The starting design is a 118-residue nanobody, modelled against the helices of a bacterial protein, the lactose-specific EIIA component of the PTS system. The structures and the effects of each change are all computed, not measured.

Target: MNREEATLLGFEIVAYAGEARSYLLEALKAAEKGDYDKAEALCEEANTSIKEAHKAQTSLLTMEASGDDIEYSVTMMHGQDHLMTTLLLRDLMKHLIELYKRESN

Starting design: EVQLVESGGGLVQPGGSLTLSCAASGSSVADMNPAWYRQAPGKKRELVAGINGGDIIAHMDSVKGRFTISRDNAKNSVYLQMNSLRAEDTAVYYCAAEDYADEGRAYWGQGTLVTVSS

Predicted complex (target, then binder):
């Protein structure tokens, strides 16, 4: 994978991870207002975007497993960090929503 | 509110040229990672080209040498110059960007239709 191919993969990952990030942040706003059904629906939308980002990431892992050289790309690295931090946010969502539920009433 | 608005789509003959524009508001394109996507009827959306804040550019293989993405920070806009158009380039073209100055959210435009027909 040359640098341009890795960079294109990075743009794809960052766009889908960013879309998931947007859904997750809107889910937190919904939970803050007590609309927990909307928050859950938005988390489900985020998972769809994460699946698309994972497909792009899987092609990178497959190429590495085949022994192909992968040229370094800062944009691809940003795609990886953005996806990983978005996954962390997703994994924290039920805990954050539970905290909002405890503060209701 | 961050918004992206595409324009410049239309009907063009094979071999022709077209310039798409994506005007941003509510944030600076210099702080974004903009990209052009396209979606043909019955197909999944695909990435066409991207440009980051450091002016690193990538194009998908099928458009290399024919399409050029660019950014104009003074006009807060991103462009896609499309040359040597083919029937398979017919699609709705979307501008999308991750705004790393706005919590890493991504924004999408409404799309602009490009039809390549003889």
């Amino acid at each position: 994978m040359n640098r341009e191919e890795a960079t294109l993969l990075g743009f794809e990952i960052v766009a889908y991870a960013g879309e998931a990030r947007s859904y997750l942040l809107e889910a937190l706003k919904a939970a803050e207002k007590g609309d927990y059904d909307k928050a859950e629906a938005l988390c489900e939308e985020a998972n769809t975007s994460i699946k698309e980002a994972h497909k792009a990431q899987t092609s990178l892992l497959t190429m590495e497993a085949s022994g192909d050289d992968i040229e370094y790309s800062v944009t691809m690295m940003h795609g990886q960090d953005h996806l990983m931090t978005t996954l962390l946010l997703r994994d924290l969502m039920k805990h954050l929503i539970e905290l909002y539920k405890r503060e209701s009433n | 509110e961050v918004q992206l608005v595409e324009s410049g789509g239309g009907l063009v003959q094979p071999g022709g040229s077209l310039t798409l524009s994506c005007a941003a508001s509510g944030s600076s394109v210099a702080d974004m990672n903009p990209a052009w996507y396209r979606q043909a009827p019955g197909k999944k959306r695909e990435l066409v080209a991207g440009i980051n804040g450091g002016d690193i550019i990538a194009h998908m293989d099928s458009v290399k040498g024919r399409f050029t993405i660019s950014r104009d920070n003074a006009k807060n806009s991103v462009y896609l110059q499309m040359n040597s158009l083919r029937a398979e380039d017919t699609a709705v073209y979307y501008c999308a960007a991750e705004d790393y100055a706005d919590e890493g959210r991504a924004y999408w435009g409404q799309g602009t239709l490009v039809t390549v027909s003889s």

Numbering runs sequentially along each chain rather than following an antibody scheme. The binder's CDR2 loop and nearby framework cover the target's Thr7, Leu8 and Phe11, with binder Asn52 hydrogen bonding to target Thr75. CDR3 lies further along, over the stretch from target Val14 to Glu26, and reaches across to the target's His78 and His82. Each mutant is built on the best design so far and compared with it, and only improvements are carried forward.

Should Arg105→His, in the binder's CDR3, bind worse than the starting design?

Result: Yes, it is predicted to bind worse. Arginine lies against target Ser22 and Leu25 and forms a salt bridge with Glu26. The shorter, mostly neutral histidine probably cannot do both jobs, though the mutant's placement is too uncertain to confirm this.

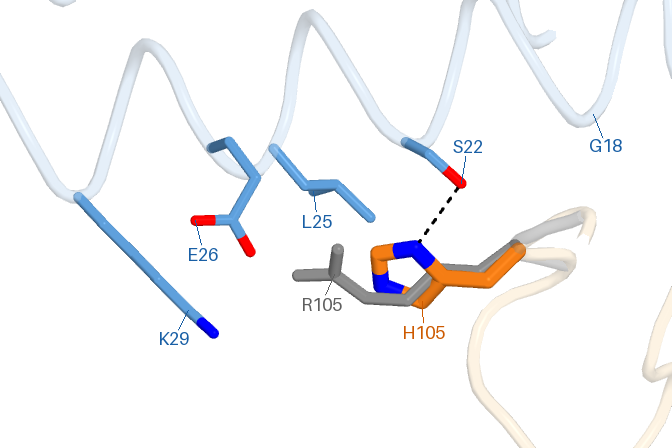
Arg105→His near target Ser22, Leu25 and Glu26, with the old side chain gray, the new one orange and target residues blue. Throughout, dashed lines are the polar contacts of just the one model drawn; the text counts only contacts that most of the models share.

Would you expect Ile51→Met/Glu98→Leu/Gly104→Trp to help the binder engage?

Result: No, predicted engagement is far worse, with no reliable pose. Leucine cannot make the hydrogen bond from binder Glu98 to target His78, and tryptophan may crowd the spot where the glycine backbone bonds to target His82. No single change can be blamed.

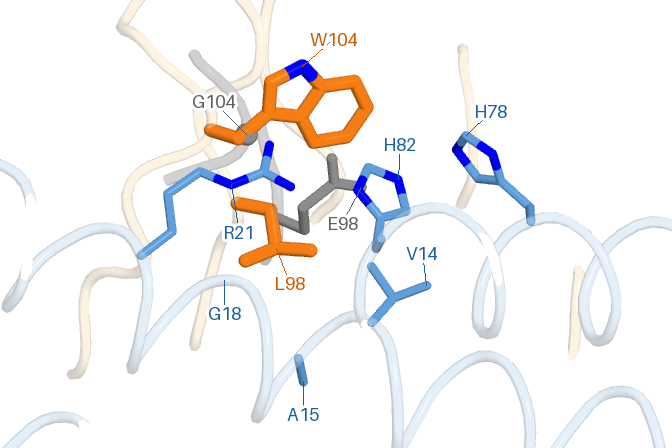
Gly104→Trp and Glu98→Leu beside target Val14, Arg21, His78 and His82.

How does Ala30→Ser/His59→Tyr/Tyr100→Leu affect the bound state?

Result: Its predicted stability is about the same. Binder position 30 stays clear of the target, and Leu100 only grazes target His78. Position 59 bonds to target Glu4 through its backbone, which tyrosine still does.

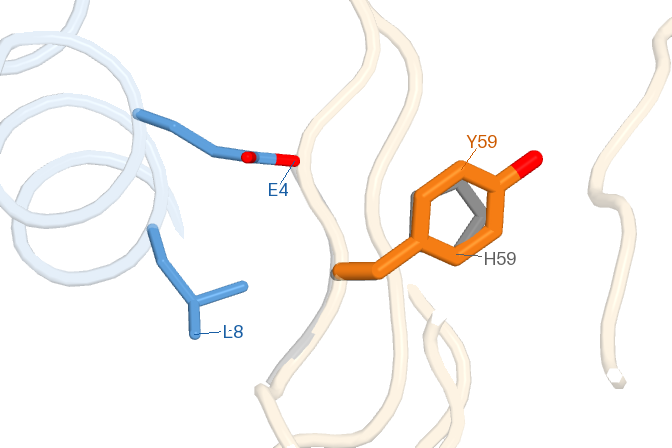
His59→Tyr beside target Glu4 and Leu8.

Does Glu98→Ser weaken or strengthen binding?

Result: It weakens predicted binding. This CDR3 glutamate rests on target Val14 and hydrogen bonds to His78. Serine seems too short for that role, only skimming target Val14, Ala15 and Gly18. Binder Tyr100 settles against the histidine without making up the loss.

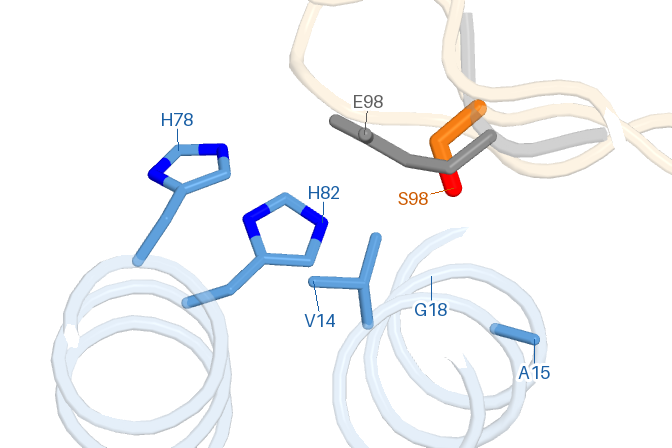
Glu98→Ser among target Val14, Ala15, Gly18, His78 and His82.

Should the CDR2 mutant Ile57→Thr bind worse than the best design so far?

Result: No, it is predicted to bind better, and Thr57 is kept. Both side chains merely brush target Glu4, so the local contacts do not explain the gain. Elsewhere, binder Glu98 now presses against target His78.

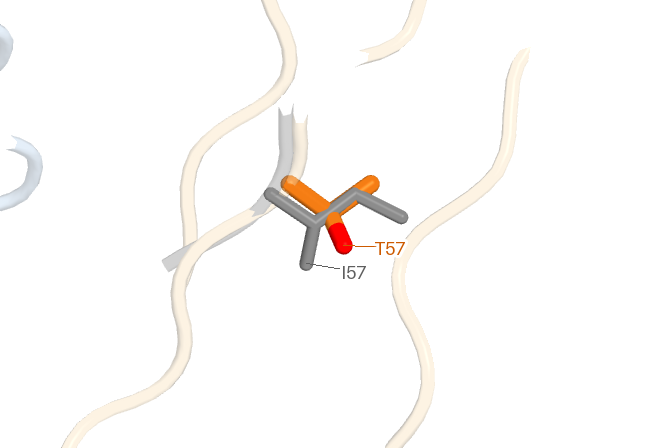
Ile57→Thr, with no target residue near enough to draw.

Would you expect His59→Trp to improve engagement?

Result: No, it is predicted to hinder it. The backbone hydrogen bond to target Glu4 disappears, leaving faint contact with Glu4 and Leu8. Since tyrosine preserved that bond, the bulkier tryptophan may be nudging the backbone out of position.

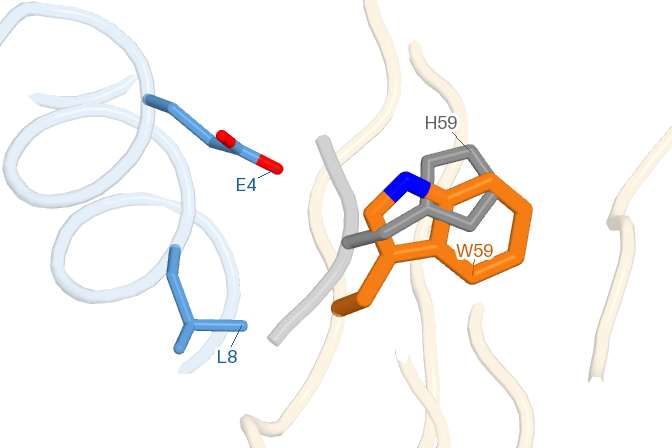
His59→Trp next to target Glu4 and Leu8.

What does Ile56→Tyr do to the bound state?

Result: The modelled complex is stabilised, and Tyr56 is carried forward. Isoleucine hardly reached target Phe11, whereas tyrosine lies against target Arg3 and Thr7, and binder Ala35 gains contact with the phenylalanine. The longer aromatic side chain probably lets CDR2 cover more of the helix.

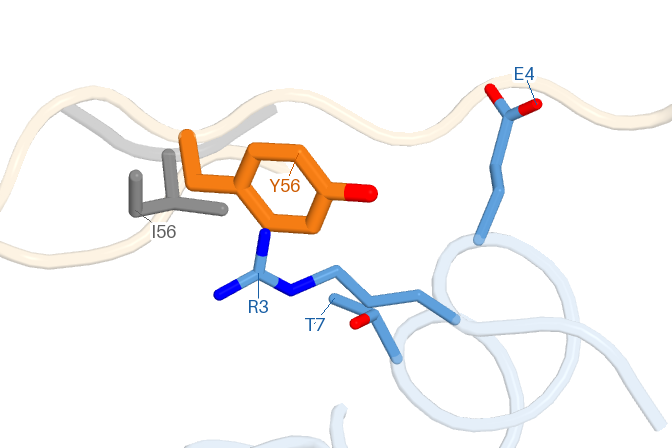
Ile56→Tyr alongside target Arg3, Glu4 and Thr7.

Does Ile51→Tyr/Glu98→Tyr/Tyr100→Ser weaken or strengthen binding?

Result: It greatly weakens predicted binding, and the binder cannot be placed with confidence. Its Glu98 and Tyr100 both leaned on target His78, so replacing them together may undo that patch. The larger residue at position 51 could also contribute.

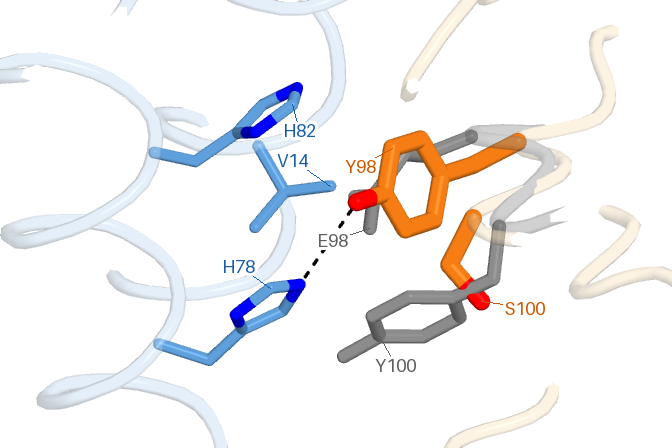
Glu98→Tyr and Tyr100→Ser near target Val14, His78 and His82.

Should Tyr100→Trp bind worse than the best design so far?

Result: No, the prediction is about the same, so tyrosine stays. Tryptophan touches target His78 more lightly than tyrosine did, which suggests that this CDR3 contact contributes little.

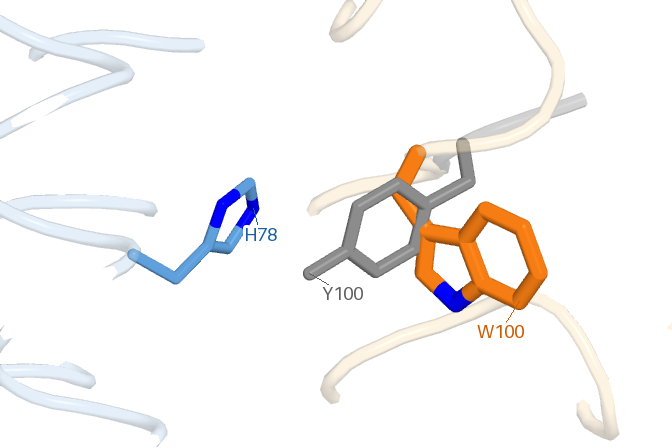
Tyr100→Trp beside target His78.

Would you expect Ile51→Leu to help?

Result: No, it is predicted to hinder engagement. Either residue only grazes target Phe11, but binder Ala35 loses its contact with that ring. Leucine branches further from the backbone than isoleucine does, which may alter how the base of CDR2 supports the binding surface.

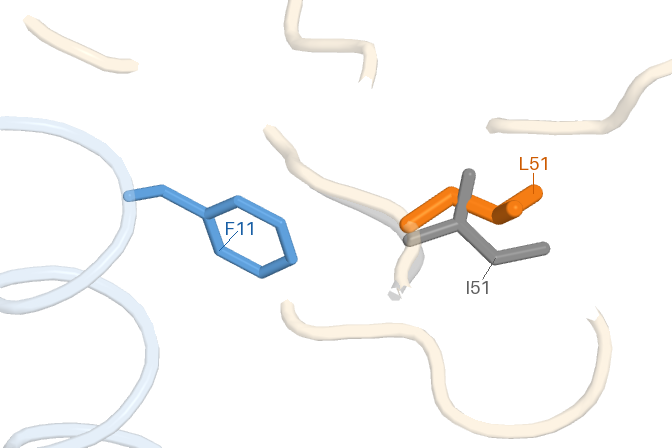
Ile51→Leu near target Phe11.

How does Tyr100→Leu, on its own, affect the bound state?

Result: The computed stability is essentially unaltered, and the change is not adopted. Leucine sits against target His78 as tyrosine did, so an aromatic ring appears unnecessary here.

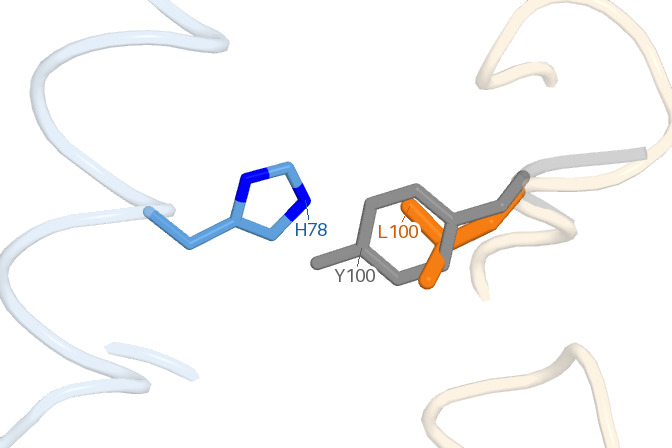
Tyr100→Leu next to target His78.

Does Pro34→Ala/Tyr100→Leu/Ala106→Tyr weaken or strengthen binding?

Result: It strengthens predicted binding, and all three changes are kept. Binder Ala106 covered target Ala15 and Gly18. Tyrosine extends that cover to Val14 and Glu19, retaining the backbone hydrogen bond to target Ser22 but losing the one to Gly18. Binder Glu98 also gains a hydrogen bond to target His82, while binder Asn33 and Ala35 come away from target Phe11.

The binder's Ala34, in CDR1, and Leu100 make only slight contact. That makes the tyrosine a tempting explanation, but this mutant cannot separate the three changes.

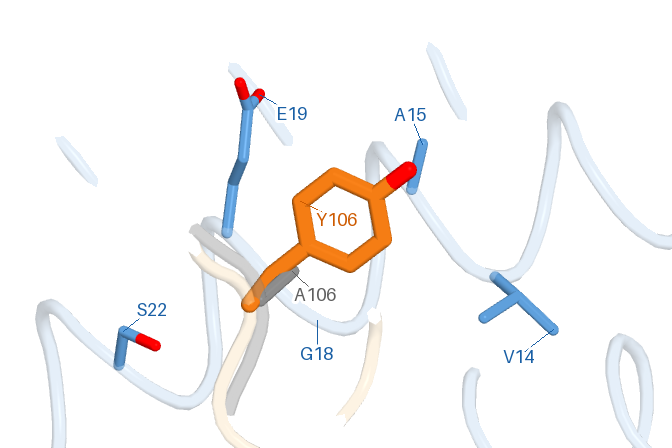
Ala106→Tyr with target Val14, Ala15, Gly18, Glu19 and Ser22.

Should Tyr106→Ile bind worse than the best design so far?

Result: Yes, it is predicted to be worse. Isoleucine still covers target Ala15, Gly18 and Glu19, but loses Val14 and the backbone bond to Ser22. Small alanine and glycine residues leave a shallow patch on a helix, which may suit a flat ring better than a branched chain.

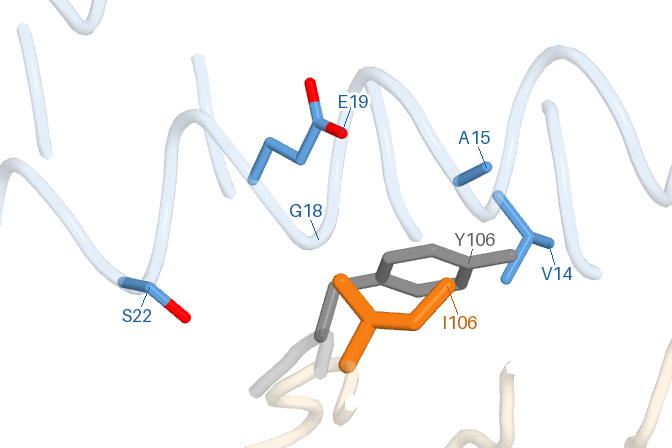
Tyr106→Ile with target Val14, Ala15, Gly18, Glu19 and Ser22.

Would you expect Arg105→Asn to help the binder engage?

Result: No, predicted engagement suffers. Asparagine makes no lasting contact, giving up the salt bridge to target Glu26 and the packing against Ser22 and Leu25. As with histidine, the result suggests that arginine's reach and charge outweigh any repulsion from target Lys29.

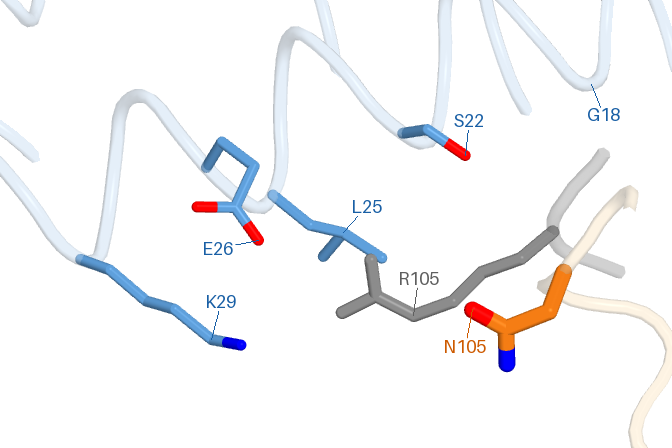
Arg105→Asn near target Ser22, Leu25, Glu26 and Lys29.

What is the impact of Asn52→Leu on the bound state?

Result: The modelled complex is strongly destabilised. Leucine keeps the contact with target Phe11 but cannot hydrogen bond to Thr75. Binder Tyr56 and Ala58 also lose their contacts with target Arg3 and Thr7, respectively, so that polar link may position much of CDR2.

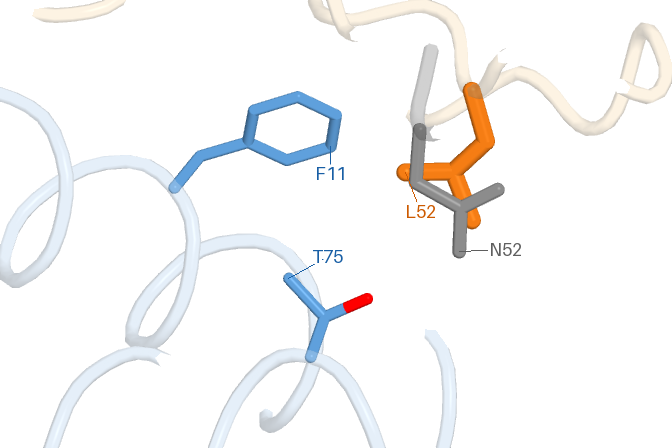
Asn52→Leu beside target Phe11 and Thr75.

Does Ile51→Val weaken or strengthen binding?

Result: Neither; predicted binding holds steady, and isoleucine stays. Valine makes the same glancing contact with target Phe11. It also shares isoleucine's branching next to the backbone, which may be why it is tolerated where leucine was not.

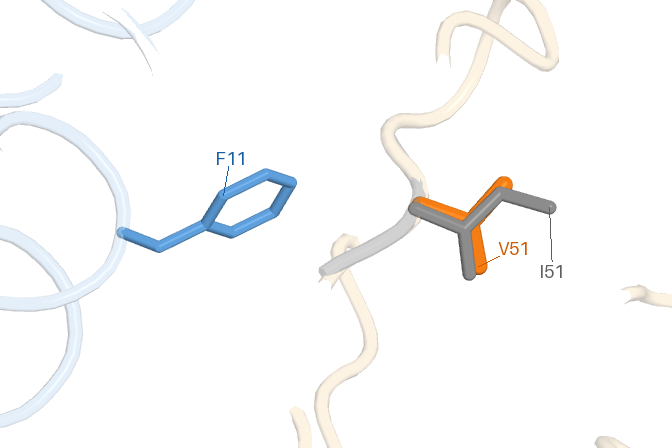
Ile51→Val near target Phe11.

Should Tyr106→Arg bind worse than the best design so far?

Result: Yes, it is predicted to be far worse. Arginine touches target Ala15 and Gly18 but loses Val14, Glu19 and the backbone bond to Ser22. Despite its charge, it forms no salt bridge with target Glu19, and binder Trp108 loses its own hold on that glutamate.

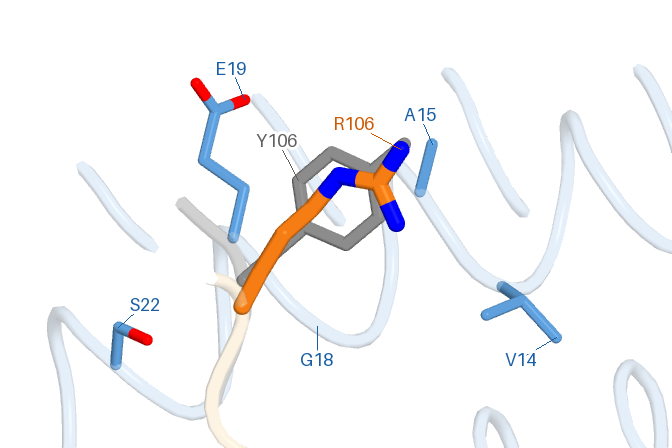
Tyr106→Arg with target Val14, Ala15, Gly18, Glu19 and Ser22.

Would you expect Tyr106→Phe to improve engagement?

Result: No, it is predicted to hinder it. Phenylalanine preserves tyrosine's contacts except the one with target Val14. The missing hydroxyl made no modelled hydrogen bond to the target, so its value may lie in extra reach or in seating the ring.

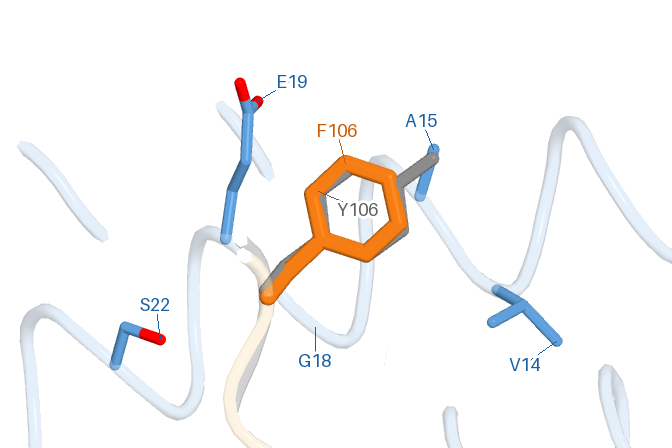
Tyr106→Phe with target Val14, Ala15, Gly18, Glu19 and Ser22.

How does Gly50→Pro/Tyr56→Asp/Leu100→Tyr affect the bound state?

Result: It is predicted to be greatly destabilised, with no dependable pose. Aspartate removes the ring that lay against target Arg3 and Thr7, and proline may strain the CDR2 backbone near target Phe11. These are likelier causes than position 100, where tyrosine and leucine fared alike earlier, but neither is tested alone.

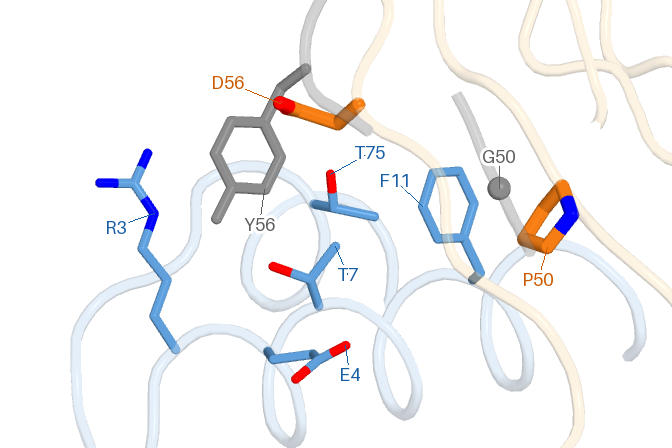
Tyr56→Asp and Gly50→Pro near target Arg3, Glu4, Thr7 and Phe11.

The best design overall carries Pro34→Ala/Ile56→Tyr/Ile57→Thr/Tyr100→Leu/Ala106→Tyr. Its interface is modelled with confidence, and it is predicted to bind far better than the starting design.

Final design: EVQLVESGGGLVQPGGSLTLSCAASGSSVADMNAAWYRQAPGKKRELVAGINGGDYTAHMDSVKGRFTISRDNAKNSVYLQMNSLRAEDTAVYYCAAEDLADEGRYYWGQGTLVTVSS

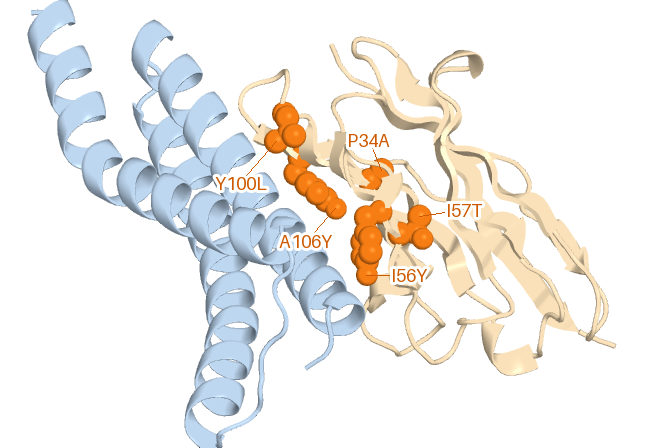
The whole final complex, with the target pale blue, the binder pale orange and the side chains that differ from the start as orange spheres.

For this target, the predictions favor a binder that covers the helical face with two patches, each combining packing with well-placed polar contacts. In CDR2, they favor Asn52 bonding to target Thr75, Tyr56 against target Arg3 and Thr7, and a residue at 59 that preserves the backbone bond to target Glu4. Threonine is preferred at 57, for reasons the contacts leave open, and isoleucine or valine at 51.

In CDR3, they favor Glu98 reaching target His78 and His82, Arg105 pairing with target Glu26, and Tyr106 spread over the shallow surface from target Val14 to Glu19. Binder position 100 is forgiving, accepting tyrosine, leucine or tryptophan. The binder changes to avoid, by these predictions, are leucine at 51 or 52, tryptophan at 59, shorter uncharged side chains at 98 or 105, and trading Tyr106 for isoleucine, phenylalanine or, above all, arginine.